# A minibinder against a CheY-like receiver domain

The target is a bacterial CheY-like receiver domain, the kind of module that accepts a phosphoryl group in two-component signalling. The site spans two helices and their adjoining loops, with small and nonpolar residues flanked by a pair of arginines.

Target sequence: MSAAPKILVVDDDATHLLLTRELLEAEGYEVQVHQSAFGATERIIQHAPDLVLMDVNMPALSGEGLVGVLRRREWTRDVRVLLHSSNDEHALRASAERLGIDGYVPKGDPALLRRRVAEALRGRPPGGPAARRDAGRGR

Starting binder, 72 residues: SVSKEDEDLVLNVVTPANDIPDPAEFRAKAEGHIAQIKDPDLARKVRALVKKYGNEMSGMNELSRELLKLLD

Here is the predicted structure of the unmutated complex.
């Protein structure tokens, strides 16, 4: 039996966090929320999500900045990331391409959110945390 | 180029383990990491950026961007 895929939602807006969690839980995912870019790395290591859905416009550290941090750290460099933002779709696409991440989803389109999350999770084993991948290798 | 150990210390300044709403507490925790940086030129640059941008929460996005540039 495979466990439900785990999703971490990172967004500084509590209303967006609650709405996004409800949408994704209705699809059968195990969802955790985190209301800051700060501490997100530790949360990813602790909960080992299969996907991080990340807002772009956060105070103190933007979602793009947080991706930069995640990709440089051994335990989080392979975690799947989708940007989830109210920004213009062309800007989101450009950001996702520049960062080399798994894609983007504009806010306000629940059907697209469900589709893009399912696509990003395809081929990833359930419960496969990035933190366990290289235990014993120094990076 | 920056050693892995020093890189990790700079990344700890960029994104603290916990939310820190007080800039003075942010700077104090940042100094704890900076003091461990082995490359003295890097430590000097990181310390200068924290002093320049780390005084208000509104400066943190610019601080983060400048710190990440040091690692490129």
């Amino acid at each position: 039996m495979s466990a439900a895929p785990k999703i971490l939602v990172v967004d500084d807006d509590a209303t967006h966090l609650l709405l996004t969690r409800e949408l994704l839980e209705a699809e059968g995912y195990e969802v955790q929320v985190h209301q800051s870019a700060f501490g997100a790395t530790e949360r990813i290591i602790q909960h080992a999500p299969d996907l991080v859905l990340m807002d772009v416009n956060m105070p103190a550290l933007s979602g793009e900045g947080l991706v930069g941090v995640l990709r440089r750290r051994e335990w989080t460099r392979d975690v799947r990331v989708l940007l989830h933002s109210s920004n213009d779709e062309h800007a989101l696409r450009a950001s996702a391409e520049r960062l080399g991440i798994d894609g983007y989803v504009p806010k306000g389109d629940p059907a697209l959110l469900r589709r893009r999350v399912a696509e990003a999770l395809r081929g990833r084993p359930p419960g496969g945390p990035a933190a366990r991948r290289d235990a014993g290798r120094g990076r | 180029s920056v050693s892995k150990e020093d890189e990790d210390l700079v990344l700890n300044v960029v994104t603290p383990a916990n939310d820190i709403p007080d800039p003075a507490e942010f700077r104090a925790k940042a100094e704890g990491h900076i003091a461990q940086i082995k490359d003295p030129d890097l430590a000097r640059k990181v310390r200068a950026l924290v002093k320049k941008y780390g005084n208000e929460m509104s400066g943190m996005n610019e601080l983060s961007r400048e710190l990440l540039k040091l690692l490129d």

Every structure and effect on binding here is computed rather than measured, and may be mistaken. Substitutions always refer to the binder, whose helices 1 and 4 form most of the interface. Each trial is compared with the baseline, the best design so far.

## The arginine edge and the target's loops

Trial 1 combines K4→N, E7→M and D72→G. Binder E7 and D72 both form salt bridges with target R72, which K4 only grazes. The predicted verdict is a greatly impaired binder, with no reliable pose. Removing both acidic partners of one arginine is a plausible cause.

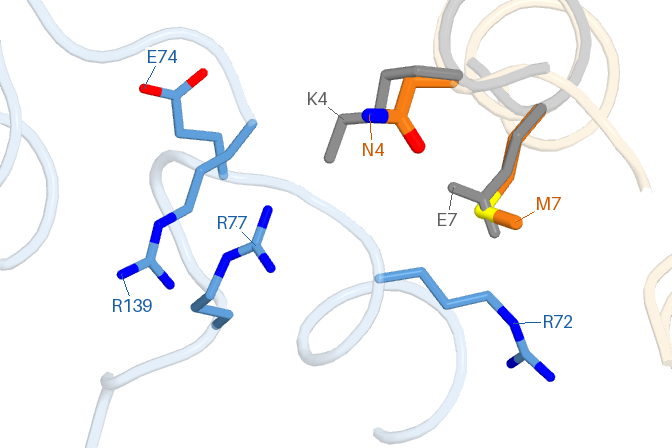
K4→N and E7→M near target R72 and E74, with old side chains gray, new ones orange and target residues blue. The close-ups each come from a single predicted structure, whose polar contacts are dashed; the text follows the consensus of the predictions, so the two can differ.

Trial 2 makes N12→R, N18→Q and D72→L. N12 hydrogen-bonds to target R73, N18 brushes target F38 and G39, and D72 pairs with target R72. The variant is predicted to lose much of its affinity and finds no convincing placement. An acid is gone and a positive charge is added near an arginine, both of which may hurt.

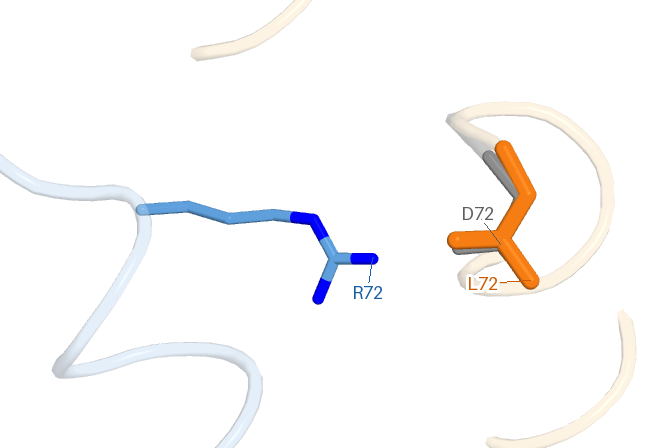
D72→L beside target R72.

Trial 3 brings L11→K, N61→D and L68→M. L11 lies against target V69, R72 and R73, N61 hydrogen-bonds to the backbone of target M58, A60 and S62, and L68 rests on target G65. What we get is a steep decline in predicted binding and an uncertain pose. Lysine probably suits the arginines poorly, and aspartate cannot donate side-chain hydrogen bonds as asparagine does.

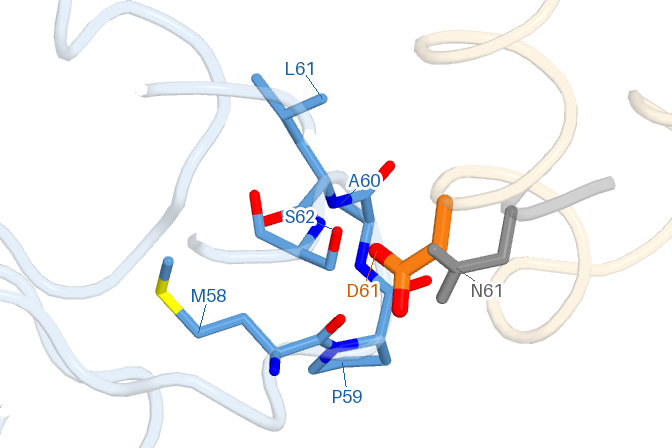
N61→D beside target M58 through S62.

## The end of helix 1 and the face of helix 4

Trial 4 introduces P16→Y, N18→L and M60→V. P16 touches target F38 and makes a backbone hydrogen bond with target G39, N18 skims those same residues, and M60 sits against target A60. The predicted outcome is a gain of affinity, and all three substitutions enter the baseline.

The binder shifts on the target. L18 lies against target T41 and G65, while Y16 has no lasting contact and V60 only grazes target S62. Binder D19 takes over the backbone bond to target G39, and its carboxylate accepts hydrogen bonds around the start of the target helix at A40 to E42. Aspartate is well suited to capping the exposed NH groups of such a turn. This new seating may explain the gain, but no single substitution can be credited.

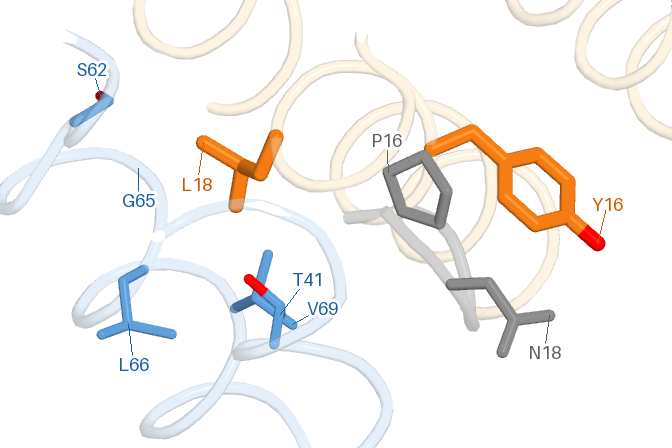
N18→L and P16→Y, with target T41, S62 and G65.

Trial 5 makes K4→E, L68→Y and L71→Y. K4 lightly touches target R72, both leucines lean on it, and L68 also covers target G68. The modelled verdict is a badly impaired binder without a dependable pose. Two tyrosines may be more than this edge accommodates, though the charge reversal could also contribute.

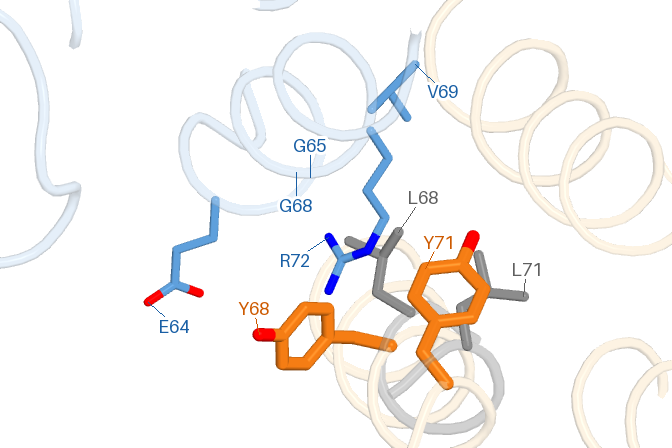
L68→Y and L71→Y near target G68 and R72.

Trial 6 combines K4→R, L18→V and M57→F. K4 grazes target R72, L18 contacts target T41 and G65, and M57 lies on target F38. This variant is predicted to lose affinity. R4 makes no steady contact, F57 touches target F38 and A60, and V18 meets target S62 and G65 but misses T41. That shorter reach may matter, although the contacts do not settle the cause.

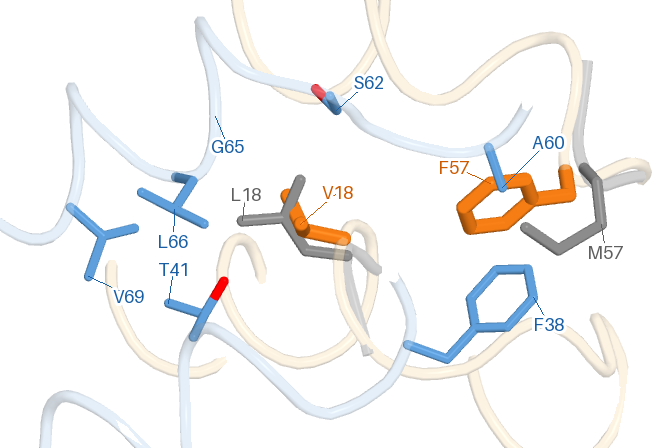
L18→V and M57→F among target F38, T41, A60 and G65.

Trial 7 brings V14→F, P21→E and D72→M. V14 rests on target V69, P21 on target F38, and D72 pairs with target R72. The result is a sharp decline in expected binding, with no trustworthy pose. Crowding by the phenyl ring and loss of the salt bridge are both reasonable suspects.

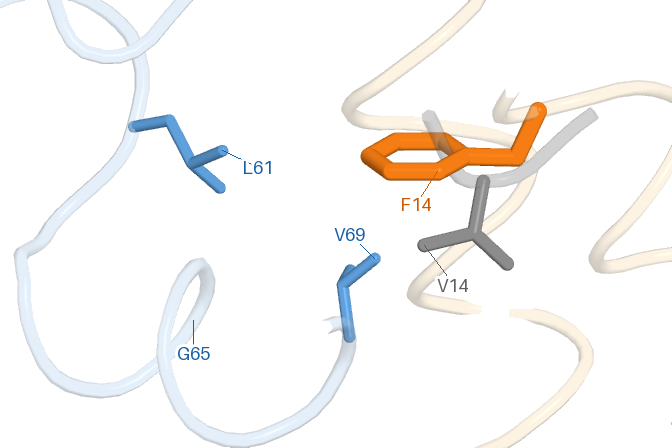
V14→F near target L61, G65 and V69.

## The helix cap and its neighbours

Trial 8 introduces L11→D, D19→Y and L71→F. L11 covers target V69 and the two arginines, D19 caps the target helix, and L71 touches target R72. The predicted outcome is a large loss of affinity, and the pose is unresolved. Tyrosine is unlikely to reproduce the compact cap, and aspartate at 11 gives up a nonpolar surface.

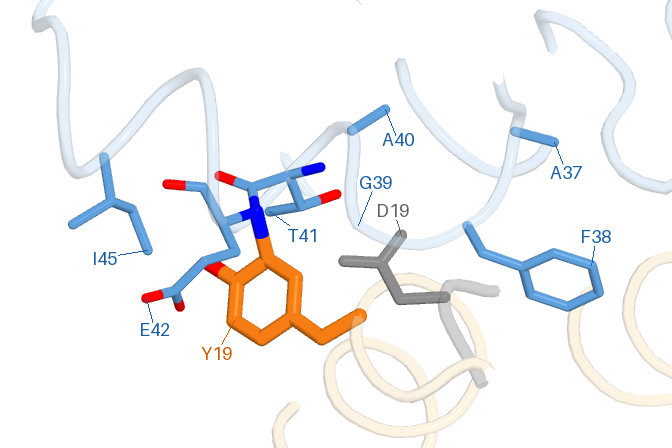
D19→Y beside target G39 through E42.

Trial 9 makes L11→D, L18→H and S64→Y. L11 contacts target V69, R72 and R73, L18 contacts target T41 and G65, and S64 just reaches target S62 and G65. The computed verdict is a severely impaired binder with no clear placement. An acid near arginines sounds attractive, but it may be a poor trade for leucine against valine. The two new rings could also crowd the interface.

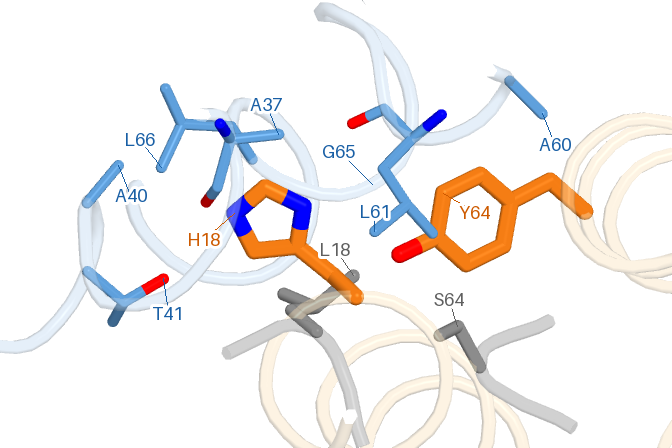
L18→H and S64→Y near target T41, L61 and G65.

Trial 10 combines N12→M, L18→S and D19→N. N12 bonds to target R73, L18 lies on target T41 and G65, and D19 supplies the cap. The variant is expected to lose a great deal of affinity, and no reliable pose emerges. Asparagine keeps aspartate's shape but lacks the charge that suits the start of a helix. A lost hydrogen bond at 12 or reduced packing at 18 could matter too.

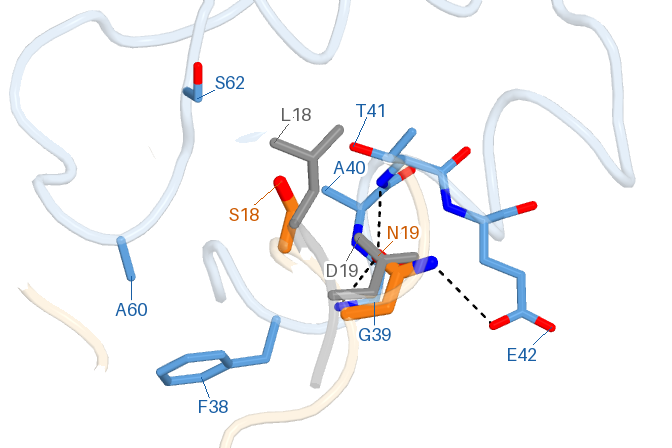
D19→N and L18→S near target G39, T41 and S62.

Trial 11 brings L18→V, D19→Y and D72→T. The old residues provide, respectively, contact with target T41 and G65, the cap, and the salt bridge to target R72. We get a large decline in predicted binding and no credible pose. V18 is compatible with a bound pose in trial 6, so suspicion falls mainly on the two missing aspartates.

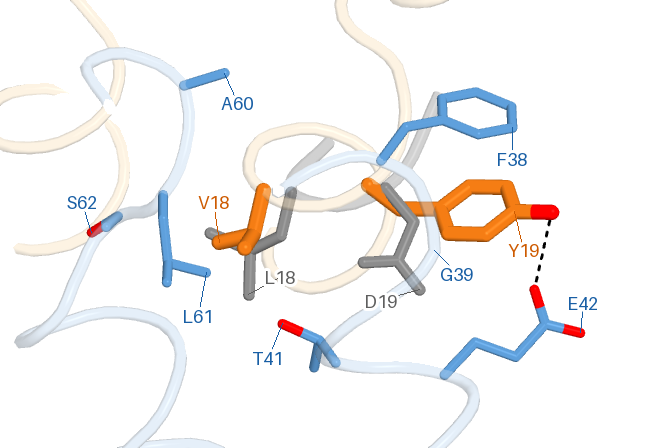
D19→Y and L18→V near target G39, T41 and S62.

## Along the target helix from G65 to R72

Trial 12 introduces S64→D, L68→F and D72→Q. S64 skims target S62 and G65, L68 lies on target G68 and R72, and D72 pairs with that arginine. The predicted outcome is a heavy loss of affinity, with the pose undetermined. Glutamine cannot keep the salt bridge, and the new aspartate may be repelled by target E64.

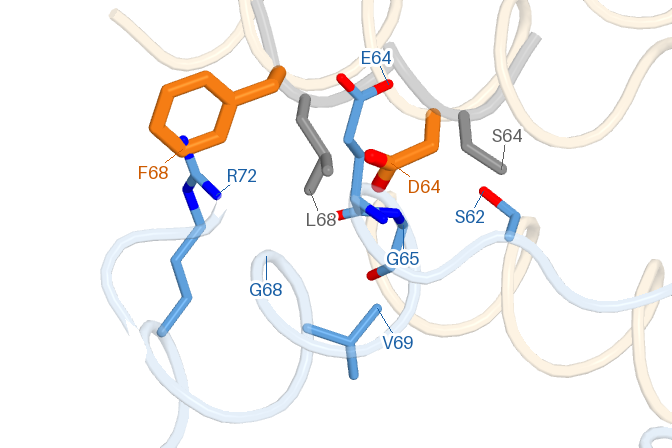
L68→F and S64→D near target E64, G68 and R72.

Trial 13 makes L18→M, N61→V and L71→T. L18 touches target T41 and G65, N61 hydrogen-bonds to target S62, and L71 leans on target R72. The predicted verdict is a roughly equivalent binder, so the baseline stands. M18 additionally reaches target S62 and L66, V61 keeps contact with S62 without the hydrogen bond, and T71 hydrogen-bonds to target R72. Gains and losses may cancel.

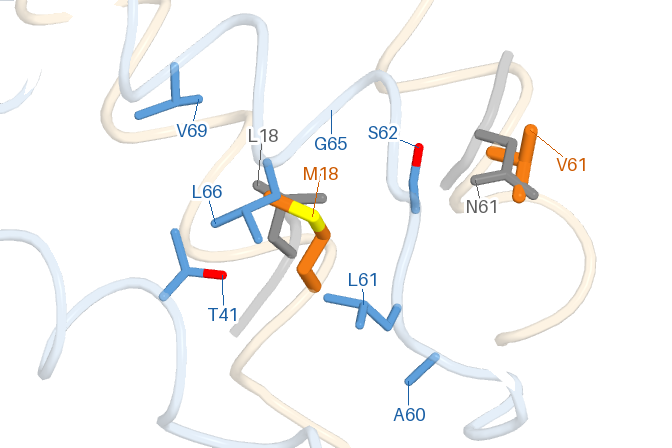
L18→M and N61→V near target T41, S62 and L66.

Trial 14 combines L18→N, V60→M and L68→F. L18 rests on target T41 and G65, V60 grazes target S62, and L68 covers target G68 and R72. The variant is predicted to keep about the same affinity and is not carried forward. N18 hydrogen-bonds to target T41, M60 has no lasting contact, and F68 spreads over target G65, G68, V69 and R72. Phenylalanine can evidently fit at 68, which points to the other substitutions in trial 12.

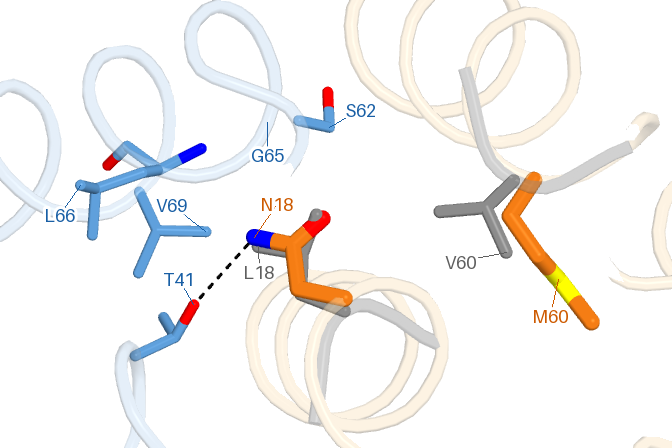
L18→N and V60→M near target T41, S62 and G65.

Trial 15 brings L18→N, P21→E and P40→E. L18 contacts target T41 and G65, P21 lies on target F38, and P40, in binder helix 3, has no steady target contact. This time we get an improvement in predicted binding, and all three substitutions join the baseline.

N18 hydrogen-bonds to target T41 and the backbone of target S62 while touching target L61, so its amide appears to link two sides of the site. E21 still contacts target F38, E40 remains uninvolved, and binder V60 settles against target A60 and S62. Since N18 brings no net gain in trial 14, the benefit may depend on its company.

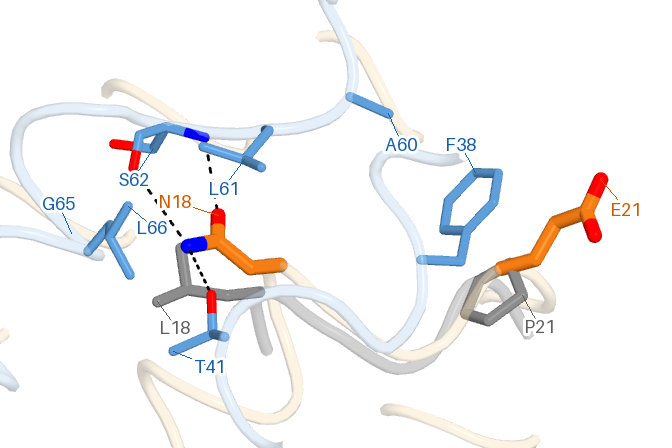
L18→N and P21→E near target F38, T41 and S62.

Trial 16 introduces L11→F, N61→S and L68→F. L11 lies against target V69, R72 and R73, N61 bonds to target S62, and L68 covers target G68 and R72. The predicted outcome is a large loss of affinity, without a dependable pose. Earlier variants tolerate F68 and a valine at 61, making F11 the likeliest problem, perhaps because two new rings crowd target R72.

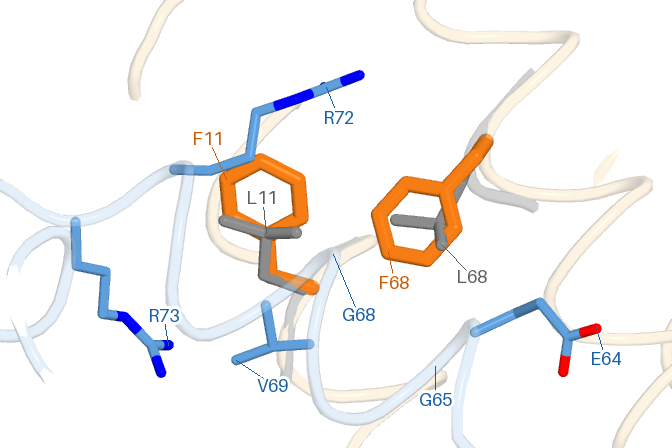
L68→F and L11→F around target V69, R72 and R73.

## What the target asks of a binder

The best design comes from trial 15 and is predicted to bind better than the start, with a confidently modelled interface. It differs by P16→Y, P21→E, P40→E and M60→V, with position 18 back at its original asparagine.

Final binder: SVSKEDEDLVLNVVTYANDIEDPAEFRAKAEGHIAQIKDEDLARKVRALVKKYGNEMSGVNELSRELLKLLD

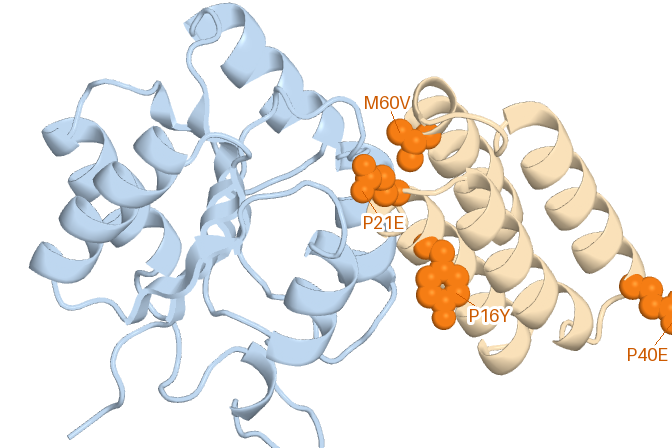
The final complex, with the target pale blue, the binder pale orange and side chains that differ from the start as orange spheres.

The predictions favor three main features in the binder: an aspartate at 19 to cap the target helix, a leucine at 11 against target V69 and the arginines, and an acid at 72 to pair with target R72. Every variant that replaces one of them in the pose where it makes those contacts fares far worse, though always alongside other substitutions.

Around these, the preferred design has a compact V14 against target G65 and V69, an amide at 18 bridging target T41 and S62, and M57 and E21 on target F38. Binder D8 and N12 engage target R73, and binder R65 pairs with target E64. Positions 18, 61, 68 and 71 allow some variety. The predictions argue against removing the arginines' polar partners, putting charge or a ring at 11, or altering the cap, and suggest caution with aromatic side chains at 14, 64 and 71.